# Mutations in a minibinder against bacterial acylphosphatase

The target is a bacterial acylphosphatase.

Target sequence: MKTVRILLSGIVQGVGFRYFAYRKAKKMGVTGYVRNLADGRVEVVAEAEDSVLNDFINEIENGPPFAYVSKVELEELSPVHFDSFEIRY

Starting binder sequence: MEVELLLIKRAANGKAFVLFKYGEEYYGRRIPANEEITEETLREYAEDAKKVGIEISEEQMRRRAKILLQ

Computed backbone of the complex, before any changes:
């Protein structure tokens, strides 16, 4: 089980990204959260088994059809043990 | 309602992103790189975006255009 922080740049806010991430996480059994950052990026923190997490990262890198993801930054974190996946404000 | 194509960003990986105007609103959409962009296609994209509330202002469109042109 791994925990990663995913920072997404581009046309990523105001395009349904948080709801897209939430729906994918619920479908795939991923825990964590998604939020908009003040600098225009989207932050996703995701925790799951390695194979599930890798698949989830691939989905997030694509984003919803209204998004244009120009850059993805990944950072592995210590396990957090989230109970759910939430949209944070 | 009138449609105006503003910008297409095409990438080598077979993906493209379009910015366009439909009526008084602006829109963005990822598309397959080989897809023909017609007035009817752009209207369909705008209607899809309206269903989820993702139209944007002119100021937001200009900012997004800058991102695409980097």
């Amino acid at each position: 089980m791994k925990t990663v922080r995913i920072l997404l740049s581009g046309i990523v806010q105001g395009v349904g990204f948080r709801y897209f991430a939430y729906r994918k996480a619920k479908k795939m059994g991923v825990t964590g959260y998604v939020r908009n950052l003040a600098d225009g990026r989207v932050e996703v923190v995701a925790e799951a088994e390695d194979s599930v997490l890798n698949d989830f990262i691939n989905e997030i890198e694509n984003g919803p059809p209204f998004a244009y993801v120009s850059k993805v930054e990944l950072e592995e974190l210590s396990p957090v043990h989230f109970d759910s996946f939430e949209i944070r404000y | 309602m009138e449609v105006e194509l503003l910008l297409i960003k095409r990438a080598a990986n077979g993906k493209a992103f379009v910015l366009f105007k439909y009526g008084e609103e602006y829109y963005g959409r990822r598309i397959p790189a080989n897809e023909e962009i017609t007035e009817e296609t752009l209207r369909e994209y705008a209607e899809d975006a309206k269903k989820v509330g993702i139209e944007i202002s002119e100021e937001q469109m200009r900012r997004r255009a800058k991102i695409l042109l980097q």

All structures and effects on binding described here come from computational prediction, not from laboratory measurement.

## Trial 1: R64T

The predicted effect of R64T is negative. In the starting design, which is the first parent sequence, Arg64 on helix 2 rests against target Ile11 and hydrogen-bonds to the backbone of target Gln13. The mutant cannot be placed reliably on the target; short, branched threonine probably lacks the reach and shape of arginine.

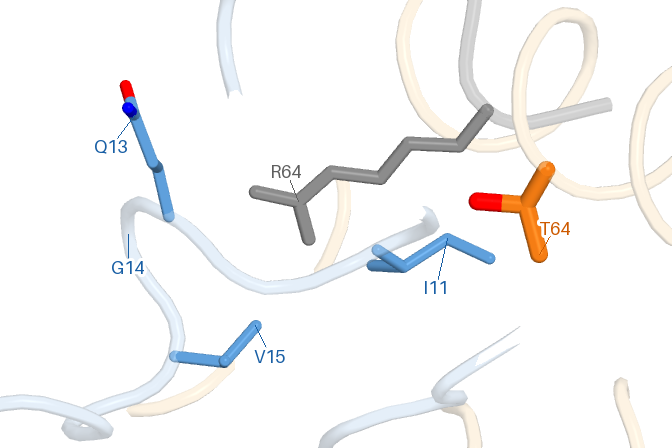
R64T beside target Ile11, Gln13, Gly14 and Val15, with the old side chain gray, the new one orange and target residues blue. Dashes in these pictures mark polar contacts in a single prediction; the text follows the consensus of the predictions, so the two can differ.

## Trial 2: L68Y

L68Y is expected to give a much weaker binder. Binder Leu68, also on helix 2, makes nonpolar contact with target Ile11 and Tyr68. With tyrosine there, no dependable binding arrangement emerges, perhaps because the rigid ring fits poorly.

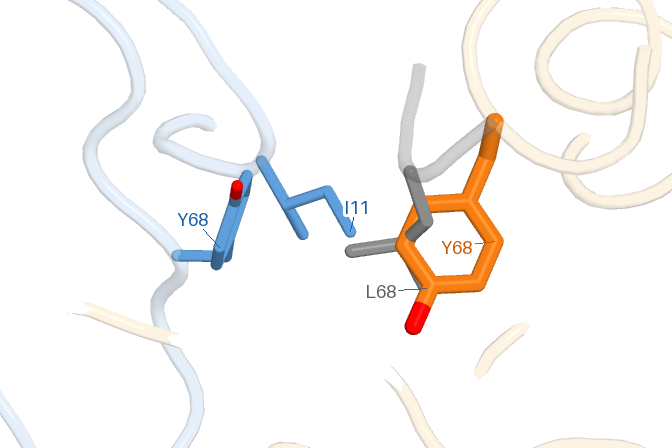
L68Y overlaid on the parent's pose, with target Ile11 and Tyr68.

## Trial 3: L68F

L68F also has a strongly negative predicted effect, and the binder's placement is again uncertain. Phenylalanine lacks tyrosine's hydroxyl, so the ring itself is the likely problem beside target Ile11 and Tyr68. The parent sequence keeps leucine.

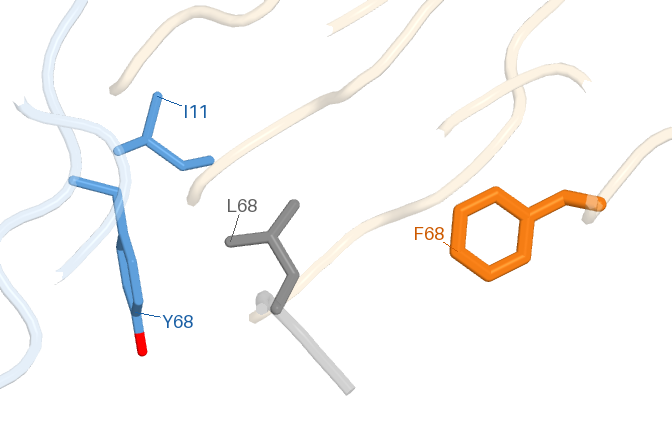
L68F overlaid on the parent's pose, with target Ile11 and Tyr68.

## Trial 4: I54M

The predicted effect of I54M is strongly positive, and this variant becomes the parent sequence. At this binder loop position, both isoleucine and methionine lie against target Val15 and Phe66. Flexible, unbranched methionine may settle better into that hydrophobic patch. The gain comes despite the loss of hydrogen bonds from binder Arg30 and Arg64 to the backbones of target Ala67 and Gln13, respectively.

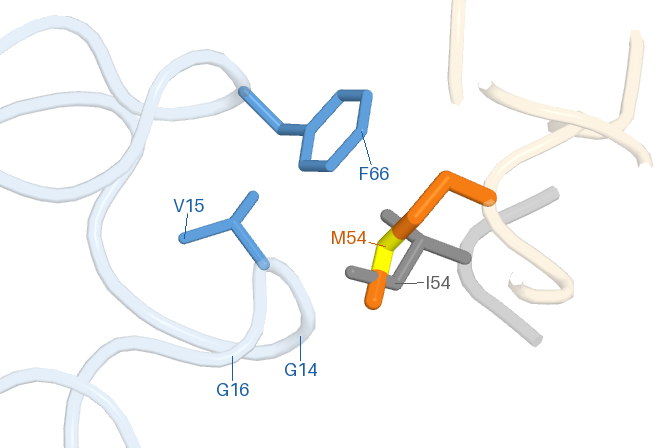
I54M with target Gly14, Val15, Gly16 and Phe66.

## Trial 5: A12K

A12K leaves predicted binding about the same and is not kept. Neither alanine nor lysine at this strand 1 position makes a lasting contact with the target here, which may explain the indifference.

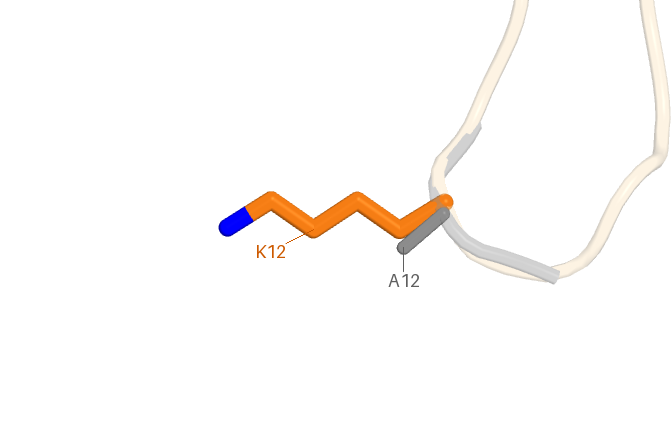
A12K, with no target residue near enough to draw.

## Trial 6: L68Y

On the parent sequence carrying Met54, L68Y is again expected to make a much weaker binder. The new tyrosine touches target Ile11 and Tyr68 as leucine does, but binder Phe17 on strand 2 loses contact with target Ile11, Phe66 and Ala67. The larger ring appears to keep its own contacts at a neighbor's expense.

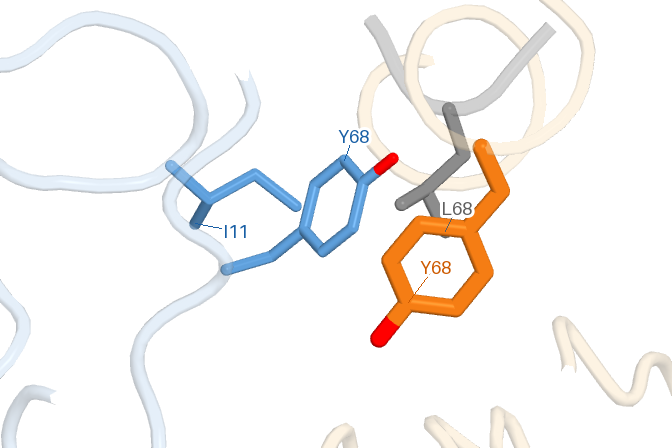
L68Y next to target Ile11 and Tyr68.

## Trial 7: L68N

For L68N, the predicted effect is strongly negative. No trustworthy complex is obtained, but polar asparagine is presumably a poor partner for target Ile11 and Tyr68. Together with the aromatic mutations, this suggests that both the shape and the nonpolar character of binder Leu68 matter.

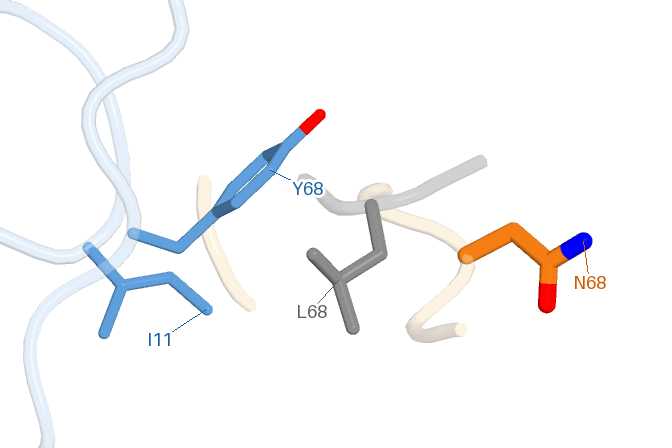
L68N with target Ile11 and Tyr68.

## Trial 8: R10L, V18I, G28Q and R30K

Together, R10L, V18I, G28Q and R30K have a neutral predicted effect, and none is carried forward. Binder Leu10 only grazes target Tyr68, and position 18 stays out of the interface. On strand 3, Gln28 hydrogen-bonds to the backbone of target Phe66, a residue that glycine merely brushes. Lys30 trades arginine's hydrogen bond to the backbone of target Gly63 for one to Ala67, and stops packing against Pro65.

Elsewhere, binder Ala11 and Asn13 gain contacts with target Tyr68 and Asn62, respectively, while binder Arg29 leaves target Pro65 and Phe66. Gains and losses may cancel.

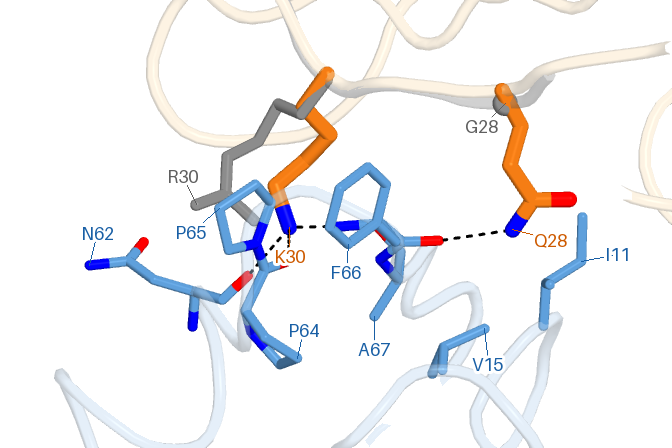
R30K and G28Q with target Ile11, Val15, Asn62 and Pro64 through Ala67.

## Trial 9: R30L, V52F, R64W and L68I

The variant with R30L, V52F, R64W and L68I is expected to be a much weaker binder. Binder Leu30 keeps its contacts with target Pro65 but cannot make arginine's hydrogen bonds to the backbone of Asn62, Gly63 and Pro64. On helix 1, Phe52 loses valine's contact with target Phe66. Binder Trp64 touches target Val15 as well as Ile11, and Ile68 retains leucine's partners. The blame cannot be assigned to any single mutation.

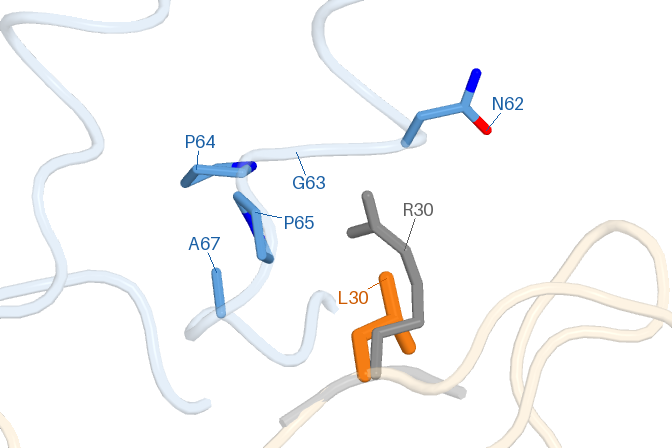
R30L with target Asn62 through Pro65, and Ala67.

## Trial 10: A11I

A11I has a positive predicted effect and joins the parent sequence. Alanine on binder strand 1 has no stable target contact, whereas isoleucine reaches target Tyr68, probably burying more nonpolar surface. Binder Ile67 now touches that tyrosine too, and binder Lys9 switches from packing against it to hydrogen bonding. Binder Arg30 regains its bond to target Ala67, while binder Arg29 loses contact with target Phe66.

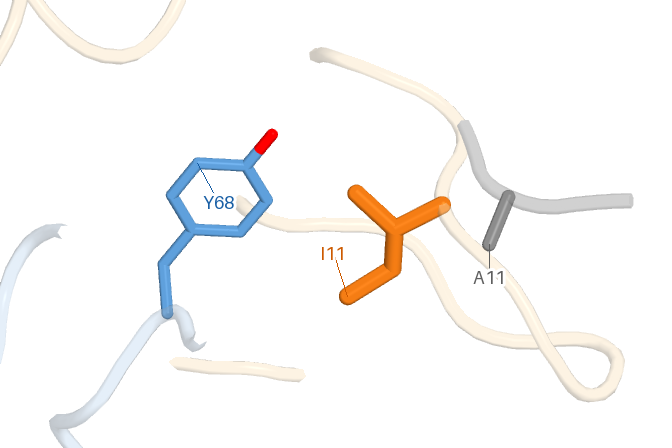
A11I beside target Tyr68.

## Trial 11: G28M

A much weaker binder is expected from G28M. Binder Gly28 only skims target Phe66. Methionine reaches target Ile11, but binder Phe17 loses target Ile11 and Phe66, and the binder's own Ile11 loses target Tyr68. Glutamine was tolerated here alongside other mutations in trial 8, so the trouble may be how methionine competes with Phe17 rather than size alone.

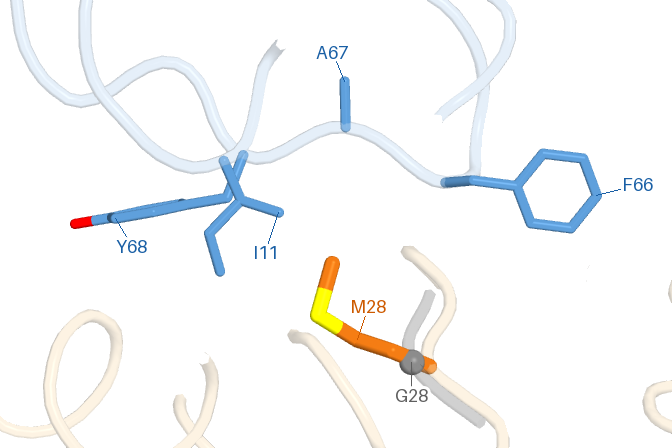
G28M with target Ile11, Phe66, Ala67 and Tyr68.

## Trial 12: A12K, E25G, R30K and T41S

The combined predicted effect of A12K, E25G, R30K and T41S is positive, and all four enter the parent sequence. Binder Lys12 forms a salt bridge with target Glu61, where alanine had no partner. Lys30 preserves arginine's hydrogen bonds to the target backbone from Asn62 through Pro65, loses the one to Ala67, and leans on Pro65. Binder positions 25 and 41 make no lasting contact before or after.

Binder Asn13 also bonds to target Asn62, and binder Arg29 returns to target Phe66. The salt bridge is a tempting explanation, but A12K alone was neutral on an earlier parent, so the credit belongs to the set.

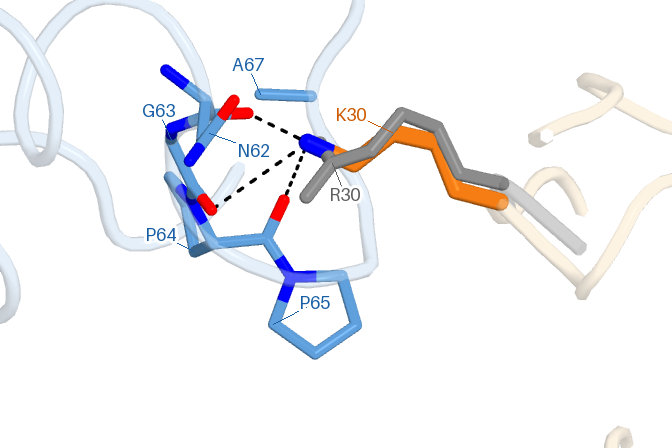
R30K with target Asn62 through Pro65, and Ala67.

## Trial 13: K30L

K30L is expected to yield a weaker binder. Leucine retains the packing and the backbone-to-backbone hydrogen bond with target Pro65, but its side chain has no donor for the backbone of Asn62, Gly63 and Pro64. The polar contacts of binder Lys9, Lys12 and Asn13 also disappear, suggesting that Lys30 helps steady the surrounding interface.

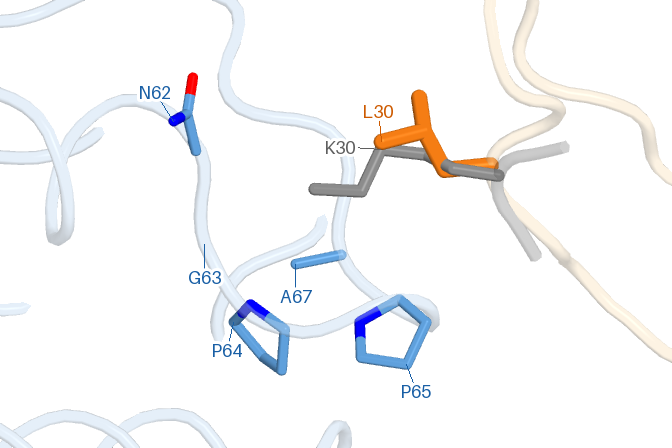
K30L with target Asn62 through Pro65, and Ala67.

## Trial 14: K30N

With K30N, the predicted effect is negative as well. Asparagine hydrogen-bonds to the backbone of target Pro65 and Ala67 but gives up Asn62, Gly63 and Pro64. Binder Lys9 loses its hydrogen bond and Lys12 its salt bridge. Polarity alone seems insufficient, and position 30 probably needs length, positive charge or both.

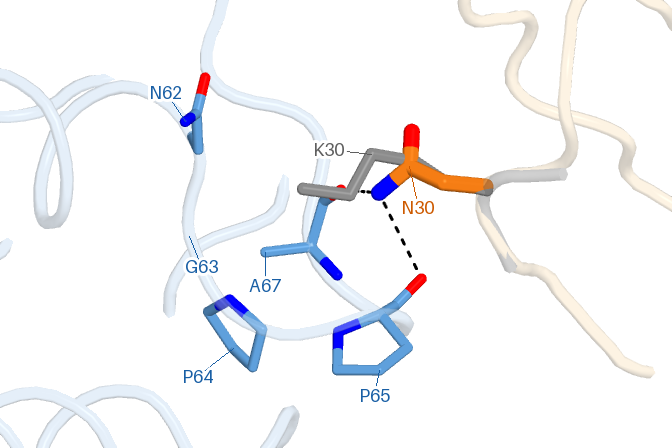
K30N with target Asn62 through Pro65, and Ala67.

## Trial 15: R29L, K30R, M54I and I67L

Combining R29L, K30R, M54I and I67L has a strongly negative predicted effect. All four positions touch the target in the parent sequence, but the mutant's placement is too uncertain to reveal new contacts. Undoing the favorable I54M mutation plausibly contributes, although this trial cannot separate the causes.

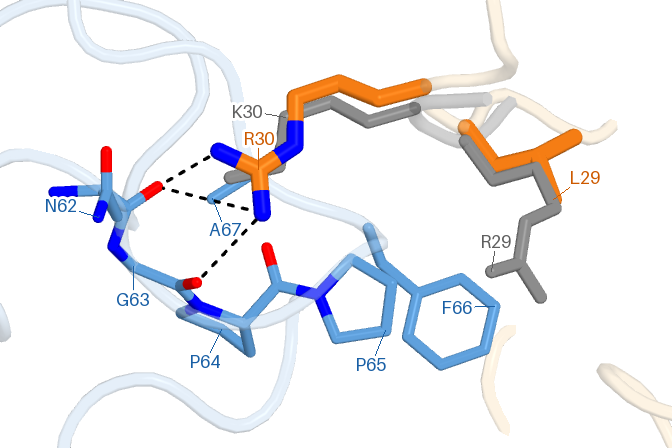
K30R and R29L with target Asn62 through Ala67.

## Trial 16: A49S

Predicted binding is essentially unchanged by A49S, so the parent sequence keeps alanine. Ala49 on binder helix 1 sits against target Phe66, whereas serine makes only glancing contact. The position appears to tolerate another small side chain.

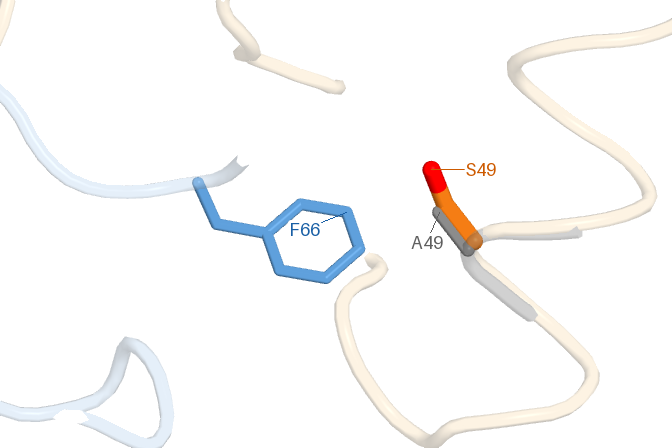
A49S beside target Phe66.

## Trial 17: I67F

The I67F variant is expected to be a weaker binder. Ile67 on binder helix 2 contacts target Gly10, Ile11 and Tyr68, while phenylalanine keeps Gly10 and Ile11 but misses Tyr68. A flat ring may follow this surface less closely than a branched aliphatic chain.

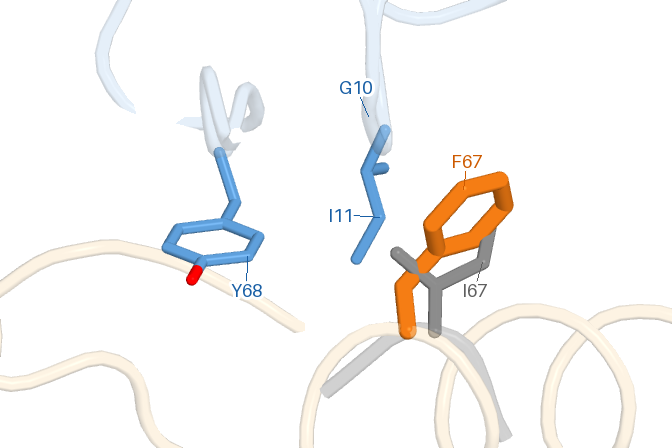
I67F with target Gly10, Ile11 and Tyr68.

## Trial 18: R64K

R64K has a negative predicted effect. Both side chains are positively charged and lie against target Ile11, so the contacts do not explain the difference. Since threonine was also unfavorable, arginine's long reach and broad guanidinium group may matter.

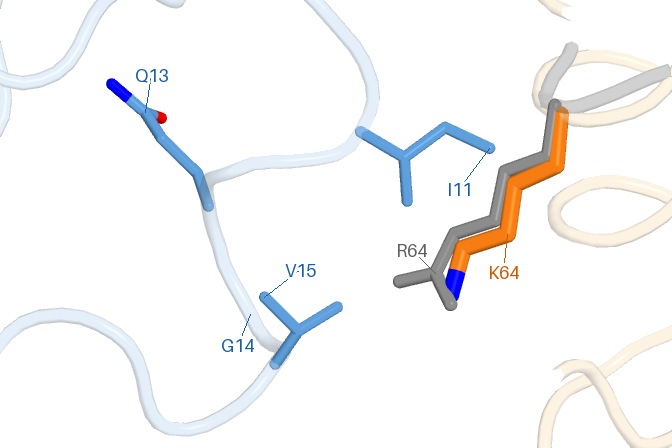
R64K with target Ile11, Gln13, Gly14 and Val15.

## The final design and what the target wants

The best design is the parent sequence from trial 12, carrying A11I, A12K, E25G, R30K, T41S and I54M. It is expected to be a much stronger binder than the start, and its interface is predicted with confidence.

Final binder sequence: MEVELLLIKRIKNGKAFVLFKYGEGYYGRKIPANEEITEESLREYAEDAKKVGMEISEEQMRRRAKILLQ

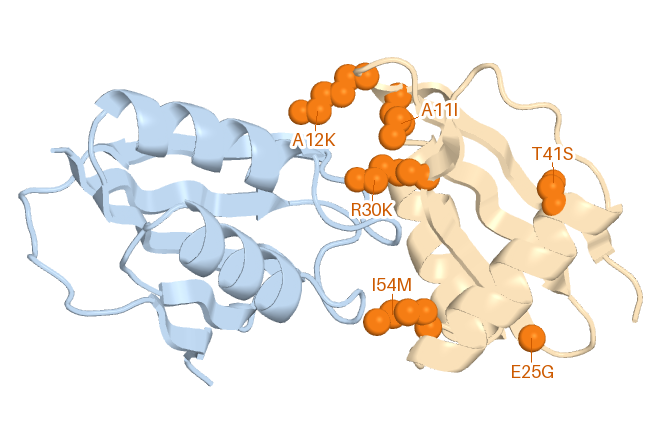
The final complex, with the target pale blue, the binder pale orange and side chains that differ from the start as orange spheres.

The predictions favor closely fitted nonpolar side chains over the target's loop residues Ile11, Val15, Phe66 and Tyr68. On the binder, that means methionine at 54, isoleucine at 11 and 67, and leucine at 68, with Phe17 undisturbed and Arg29, Ala49 and Val52 against target Phe66. Arginine is preferred to lysine or threonine at binder position 64.

They also favor a long, positively charged donor, lysine or arginine, at binder position 30 to engage the target backbone from Asn62 to Pro64. Binder Lys9, Lys12 and Asn13 add polar contacts with target Tyr68, Glu61 and Asn62, though their separate value is unresolved. The binder changes to avoid, according to the predictions, are aromatic rings at 67 or 68, asparagine at 68, methionine at 28, and short or nonpolar side chains at 30.